Target, a STAS/SEC14 domain-containing protein from Flavobacteriaceae: MIHSLTNNLLAVHELDIGVFRFYPNLVISEIKEGTVVTFEKALPLFSIGMEYYDMDTSLVYISDRKNSYSIDPTLHMEAKEIFSNLIGYGVVAYNEMSRKIAALEQKFVACPMGVFNSLDEAKIWAQDLLK

Starting binder, a nanobody numbered sequentially along its chain: QVQLVESGGGLVQAGGSLRLSCAASGLTNSNYDMGWFRQAPGKEREFVAAIFWRDVKSYADSVKGRFTISRDNSKNTQYLQMNSLKPEDTAVYYCAALARDSSGGRISFLYWGQGTQVTVSS

Folding the sequences together gives this model.
């Protein structure tokens, strides 16, 4: 591996629902504790994402779940419609309950999904997808 | 100031069609995203359809194949064509617009219309 996916940070956006770090082929999110993520709450994220990624750019999204939050499960399908270039959805989970919840989400995720114990593992996985 | 005015709601029989319009005023010539949400009595507001400034469209699963969102940027107006209507589509439909800061600040503001009632009878 010559360079990591996170060597060129394009922007950090602090949105109402959390902090989002944008790289050329990768977004890493940290959602705030207690958030319920709905389409309405995700609208600014989708709008900002269109500024950084055209549909010809392969994109991986990693949710770094340092905090507990819930997501409307249909949001996964809606997000894939908006970003047809999304090729991976990674989850970093820090306890067994979070890993079990992520596994249940998989039926709603319309692209390859992975669940990891650390952000480094998720980044390695993302790099393999983007080859 | 941004104002959104919905029109086209009403009473329709199941299987029928309606076309909702949302005219926006007070928006700059910057790009913006538009959409529709709905709220039935006793339920939380839910997403219906969105059209983003690059004409990327998204639909709630419950309306896919039946509803079509479009817009006319020259009139700052979006449309929701609703076909094959069902009683469960009965709700107040709200137009929404997400205005983007063209100065590069990436600050977005979500604006709402007053809503238009759609009632689908059996």
């Amino acid at each position: 591996m010559i360079h990591s996916l996170t060597n060129n940070l394009l922007a950090v956006h602090e949105l109402d629902i959390g902090v989002f770090r944008f790289y050329p082929n990768l977004v890493i999110s940290e959602i705030k504790e207690g958030t319920v993520v709905t389409f309405e709450k995700a609208l600014p994220l989708f709008s900002i994402g269109m500024e950084y990624y055209d549909m010809d750019t392969s994109l991986v999204y990693i949710s770094d779940r340092k905090n507990s939050y819930s997501i409307d499960p249909t949001l996964h399908m809606e997000a894939k419609e908006i970003f047809s270039n999304l090729i991976g959805y990674g989850v970093v989970a820090y306890n067994e309950m979070s890993r079990k919840i992520a596994a249940l989400e998989q039926k709603f995720v319309a692209c390859p999904m992975g669940v990891f114990n650390s952000l480094d593992e998720a980044k390695i996985w993302a790099q393999d997808l983007l080859k | 100031q941004v104002q959104l005015v919905e029109s086209g709601g009403g009473l329709v029989q199941a299987g029928g069609s309606l076309r909702l319009s949302c005219a926006a005023s007070g928006l700059t010539n910057s790009n913006y995203d538009m959409g529709w949400f709905r709220q039935a009595p006793g339920k939380e507001r839910e997403f219906v359809a969105a059209i983003f400034w690059r004409d990327v469209k998204s639909y709630a699963d419950s309306v896919k194949g039946r509803f079509t969102i479009s817009r006319d940027n020259s009139k700052n107006t979006q449309y929701l064509q609703m076909n094959s209507l069902k009683p469960e589509d009965t709700a107040v439909y709200y137009c929404a617009a997400l205005a983007r800061d063209s100065s590069g600040g990436r600050i977005s503001f979500l604006y709402w219309g007053q809503g238009t009632q759609v009632t689908v009878s059996s």

All structures and binding outcomes here were predicted by computation, and none was measured in an assay.

## Design 1: position 58

Relative to the starting nanobody, Ser58→Asp in CDR2 gave a far poorer predicted binder. The serine had lain against the target's Phe39 and Ile82 and hydrogen-bonded to its Glu81. The variant could not be placed reliably, probably because a carboxylate suits neither a nonpolar surface nor an acidic neighbour. The starting nanobody remained the working design.

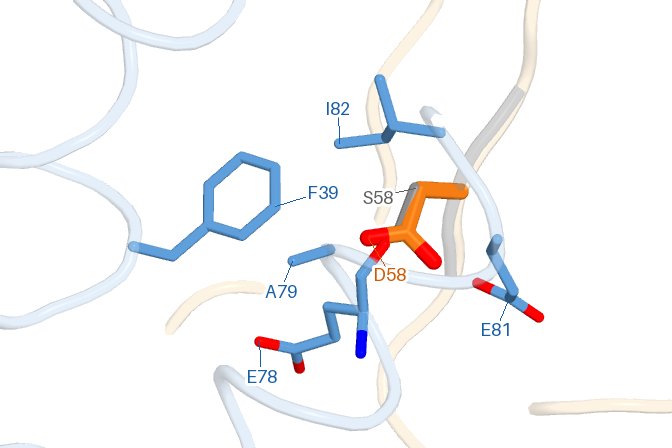
Ser58→Asp laid onto the earlier pose near target Phe39, Glu81 and Ile82, with the old side chain gray, the new one orange and the target's residues blue. These views use one predicted model apiece and draw its polar contacts as dashes; only those that persist from model to model count as bonds in the text.

## Design 2: positions 52, 54 and 110

When introduced together, Phe52→Tyr and Arg54→Glu in CDR2 and Leu110→Met in CDR3 were predicted to impair binding severely, and were dropped. No dependable pose emerged. Phe52 had nestled among the target's Leu43, Phe46, Met50 and Ile82, while the other two residues only grazed the surface. A hydroxyl in that nonpolar patch was a plausible cause, though not an isolated one.

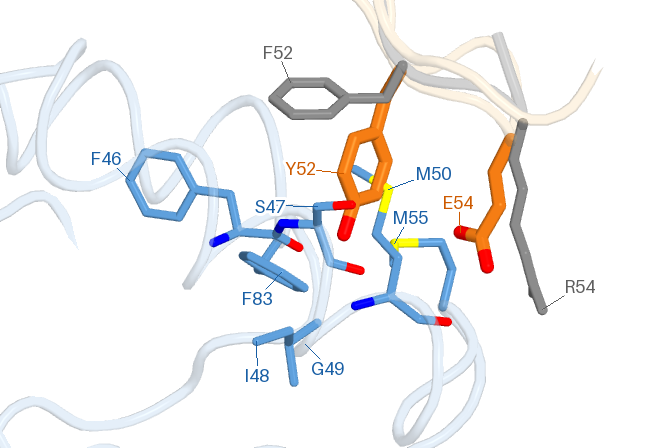
Phe52→Tyr and Arg54→Glu laid onto the earlier pose near target Phe46, Met50 and Met55.

## Design 3: position 33

Asp33→His in CDR1 was classed as strongly affinity-reducing in the prediction and was discarded. The aspartate had hydrogen-bonded to the target's Ser47, and without it the binding mode became uncertain. A bulkier imidazole may have been unable to reproduce that bond in the space available.

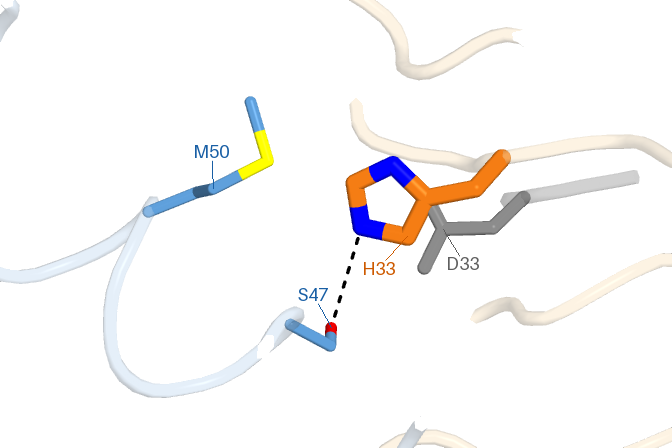
Asp33→His beside target Ser47 and Met50.

## Design 4: positions 52, 100 and 106

Phe52→Tyr, with Arg100→Lys and Arg106→Ser in CDR3, left the nanobody a much weaker predicted binder, and none was kept. Arg100 had formed a hydrogen bond to the target's Ser47 and a salt bridge to its Glu51, and Arg106 had rested on its His13. The variant had no trustworthy pose. Suspicion fell again on tyrosine, but the CDR3 swaps could have contributed.

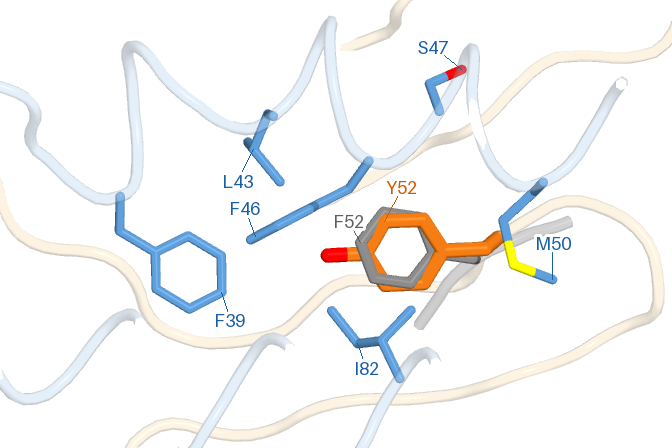
Phe52→Tyr among target Phe39, Leu43, Phe46, Met50 and Ile82.

## Design 5: position 53

Compared with the working design, Trp53→Arg in CDR2 made a better predicted binder and was adopted. Tryptophan had only brushed the target's Met50 and Glu51. Arginine lay along both and formed a salt bridge with Glu51, so its flexible stem and charged tip apparently suited this partly nonpolar, partly acidic site. The binder's Arg54 also gained a hydrogen bond to the backbone of target Tyr53, while Ser58 lost touch with target Phe39.

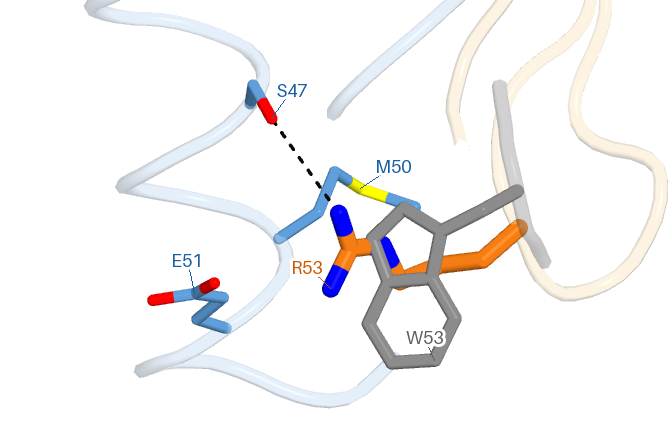
Trp53→Arg beside target Ser47, Met50 and Glu51.

## Design 6: position 58

Introduced into this binder, Ser58→Val improved predicted binding and joined Arg53 in the working design. Serine's hydrogen bond to the target's Glu81 was given up, but valine fitted against its Phe39, Glu78, Glu81 and Ile82. Taken with the aspartate result, this suggested that the site rewarded nonpolar packing more than a polar group.

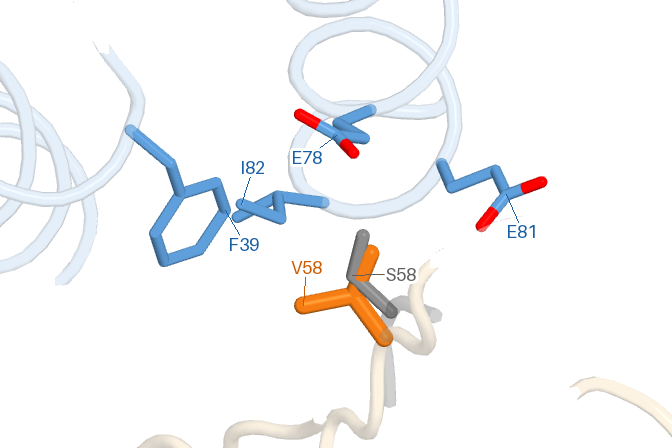
Ser58→Val against target Phe39, Glu78, Glu81 and Ile82.

## Design 7: positions 33, 52 and 54

The combination of Asp33→Tyr, Phe52→Ile and Arg54→Gly was rated sharply affinity-reducing by prediction and was set aside. It removed the carboxylate that bound target Ser47, the ring in the nonpolar patch, and the arginine that hydrogen-bonded to the backbone of target Met50 and Tyr53. No convincing pose remained, and the blame could not be divided.

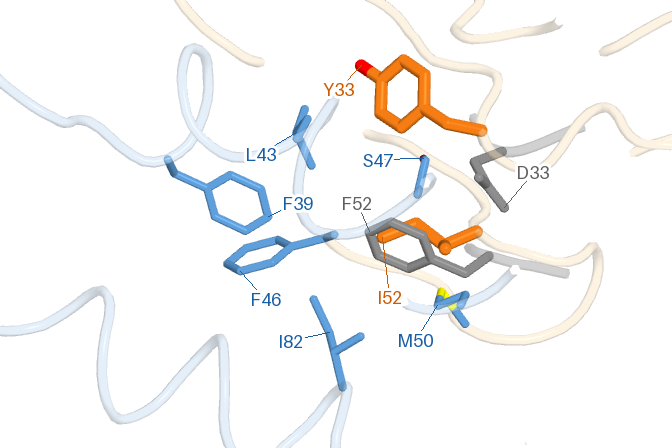
Phe52→Ile and Asp33→Tyr near target Leu43, Phe46, Ser47 and Met50.

## Design 8: position 52

Phe52→Arg alone left a far weaker predicted binder with no well-defined pose, so phenylalanine stayed. Its ring had touched the target's Phe39, Leu43, Phe46, Met50 and Ile82. Burying a charge among these side chains would be costly, which probably explained the loss.

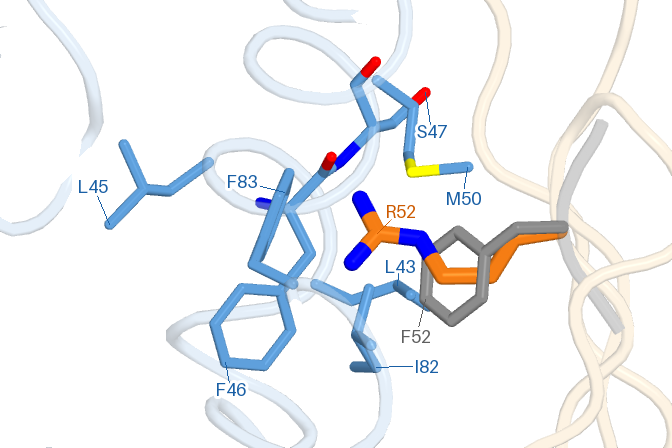
Phe52→Arg laid onto the earlier pose near target Leu43, Phe46, Met50 and Ile82.

## Design 9: positions 100, 102 and 108

Relative to the working design, the CDR3 swaps Arg100→Leu, Ser102→Arg and Ser108→Pro produced a better predicted binder, and all were carried forward. None of the old residues had held a steady contact in the working design, Arg100 having lost its earlier ones. Now Leu100 leaned on the target's Ile48 and Glu51, Arg102 formed a salt bridge with Glu51, and Pro108 covered its Leu15, Pro44 and Ile48. The binder's Arg53 also gained a hydrogen bond to the backbone of target Ser47, and Arg106 gained packing against Glu51. Added nonpolar contact and charge pairing may both have helped, but no swap could be credited alone.

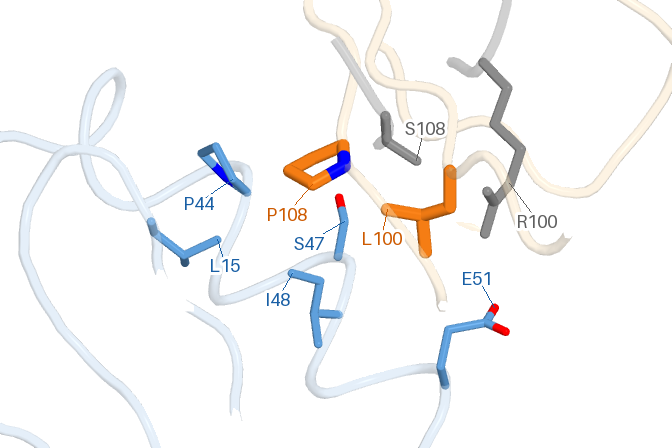
Ser108→Pro and Arg100→Leu against target Leu15, Pro44, Ile48 and Glu51.

## Design 10: position 106

In this binder, Arg106→Lys had essentially no effect on predicted binding and was not retained. Lysine kept arginine's packing against the target's Glu51 and Tyr52 but lacked its salt bridge to Glu51, which therefore seemed dispensable.

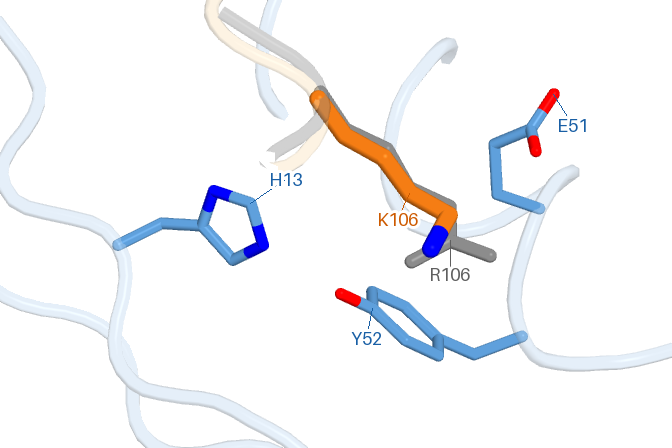
Arg106→Lys near target His13, Glu51 and Tyr52.

## Design 11: positions 54, 59 and 108

Together, Arg54→Tyr, Tyr59→His and Pro108→Asn were judged strongly affinity-reducing in the model and were rejected. Tyr54 traded a hydrogen bond to the backbone of target Met50 for packing on that residue, and position 59 remained marginal. Asn108 lost all of proline's contacts with the target's Leu15, Pro44 and Ile48, and the binder's Arg53, Leu98 and Arg106 also lost contacts. Uncovering that nonpolar patch was the likeliest cause, though it was not tested separately.

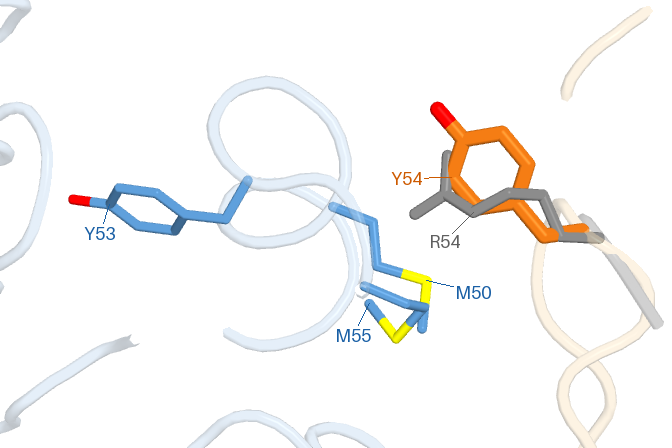
Arg54→Tyr near target Met50, Tyr53 and Met55.

## Design 12: position 105

Gly105→Leu in CDR3 left the nanobody about as good a predicted binder, and glycine stayed. Both residues merely skimmed the target's His13, so the added bulk apparently found little to grip. The binder's Arg102 lost its salt bridge to target Glu51 without evident cost.

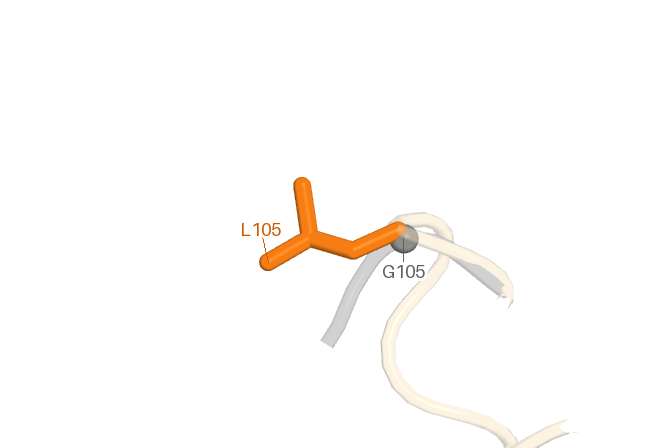
Gly105→Leu, with no target residue close enough to be drawn.

## Design 13: position 106

Against the working design, Arg106→His gave a roughly equivalent predicted binder and was not adopted. Like lysine, histidine preserved the packing on the target's Glu51 and Tyr52 without the salt bridge.

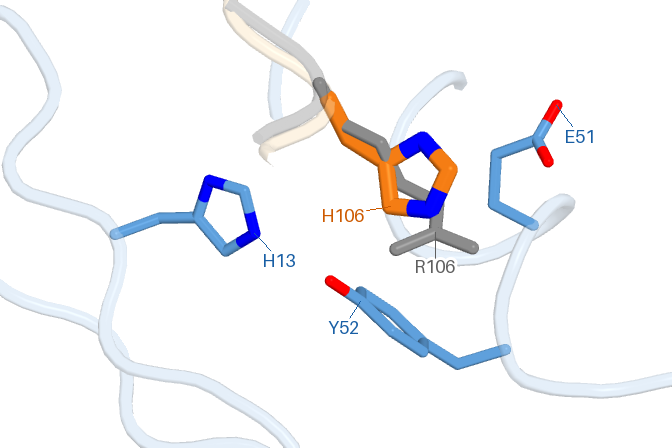
Arg106→His near target His13, Glu51 and Tyr52.

## Design 14: position 106

When introduced, Arg106→Leu hardly altered predicted binding, and arginine remained. Leucine touched the target's His13 as well as Glu51 and Tyr52, while the binder's Leu98 lost contact with target Ser47. Charge appeared optional here, perhaps because the binder's Arg53 and Arg102 already paired with Glu51.

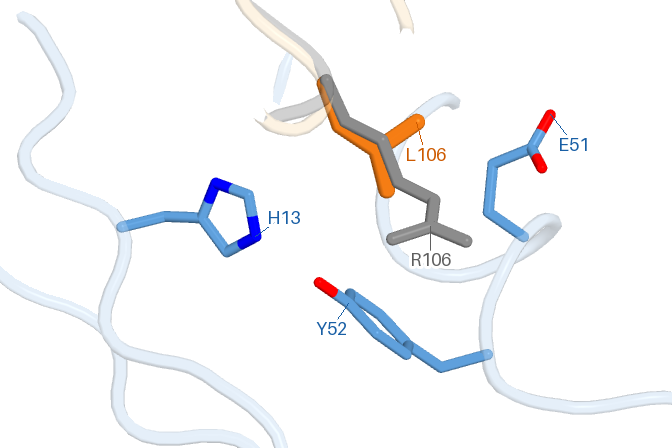
Arg106→Leu near target His13, Glu51 and Tyr52.

## Design 15: positions 53, 59 and 100

The set of Arg53→Tyr, Tyr59→Val and Leu100→Phe was predicted to be affinity-reducing and was not kept. The binder's new Tyr53 only grazed target Met50, giving up the salt bridge to Glu51 and the hydrogen bond to the Ser47 backbone. Val59 stayed peripheral, and Phe100 added target Ser47 to leucine's contacts. The binder's Arg102 lost its salt bridge, and Arg106 its packing. Weaker engagement of Glu51 was a reasonable explanation, consistent with arginine's earlier advantage over tryptophan, but the swaps were not separated.

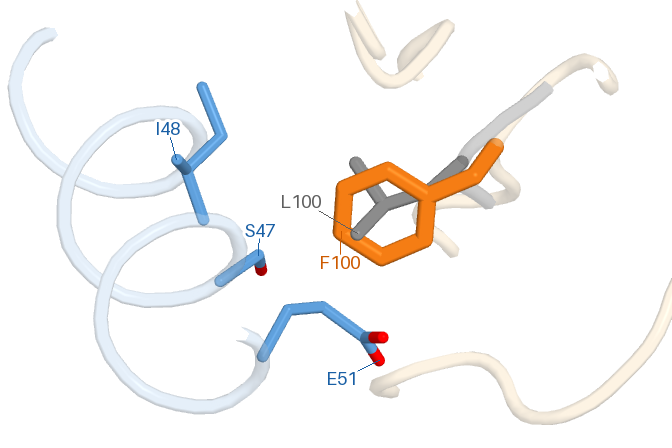
Leu100→Phe against target Ser47, Ile48 and Glu51.

## Design 16: position 54

Arg54→Glu left an about equally good predicted binder, and the working design stood. Glutamate made no lasting contact, so arginine's hydrogen bond to the backbone of target Met50 seemed to matter little. This pointed to the other swaps as the trouble in design 2, although the background differed.

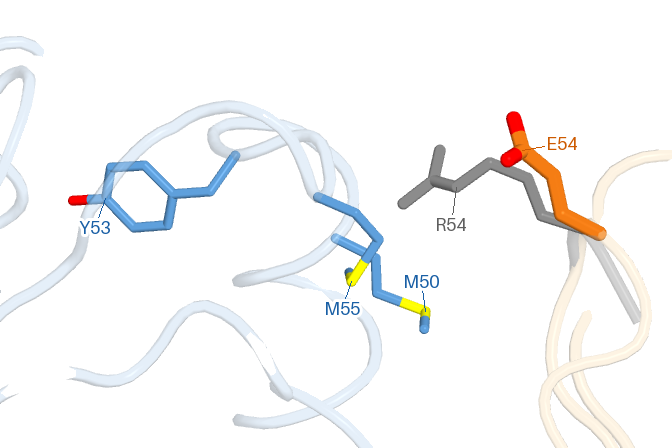
Arg54→Glu near target Met50, Tyr53 and Met55.

## Design 17: position 56

Relative to the working design, Val56→Asp in CDR2 made a far poorer predicted binder and was discarded. Valine had sat against the target's Met50 and Ile82, which aspartate scarcely reached. The binder's Val58 also lost contact with target Phe39 and Glu81, and Leu98 with Ser47. A charge on this nonpolar surface probably loosened the surrounding fit.

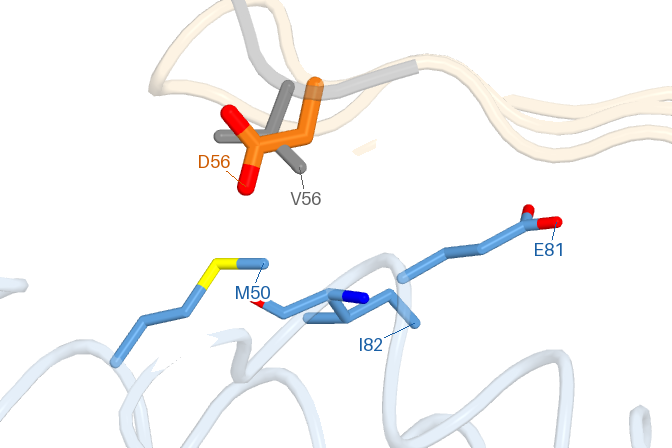
Val56→Asp near target Met50, Glu81 and Ile82.

## What the predictions favored

The best was design 9, carrying Trp53→Arg, Ser58→Val, Arg100→Leu, Ser102→Arg and Ser108→Pro, with a confidently modelled interface and far better predicted binding than the start.

Final sequence: QVQLVESGGGLVQAGGSLRLSCAASGLTNSNYDMGWFRQAPGKEREFVAAIFRRDVKVYADSVKGRFTISRDNSKNTQYLQMNSLKPEDTAVYYCAALALDRSGGRIPFLYWGQGTQVTVSS

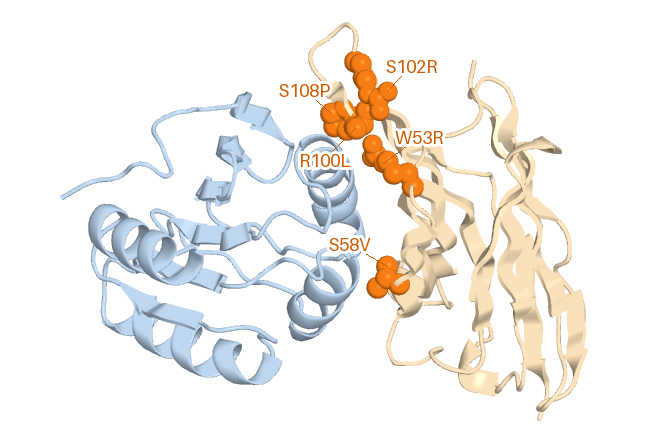
The whole final complex, with the target pale blue, the binder pale orange and the side chains that differ from the start as orange spheres.

The predictions favored nonpolar cover for the target's helical surface around Phe39, Leu43, Phe46, Met50 and Ile82, supplied by the binder's Phe52, Val56 and Val58. They also favored Asp33 facing target Ser47 and Arg53 reaching target Glu51. In CDR3, Leu100 and Pro108 near target Ile48 were favored as a group with Arg102.

The binder's framework added packing through Phe37, Phe47 and Trp112, and salt bridges from Arg45 to target Glu40 and from Lys64 to target Glu81, none of them tested by swaps. Binder positions 54, 105 and 106 tolerated the single swaps tried. The predictions argued against arginine at 52, aspartate at 56 or 58 and histidine at 33, and less directly against tyrosine at 52 and asparagine at 108.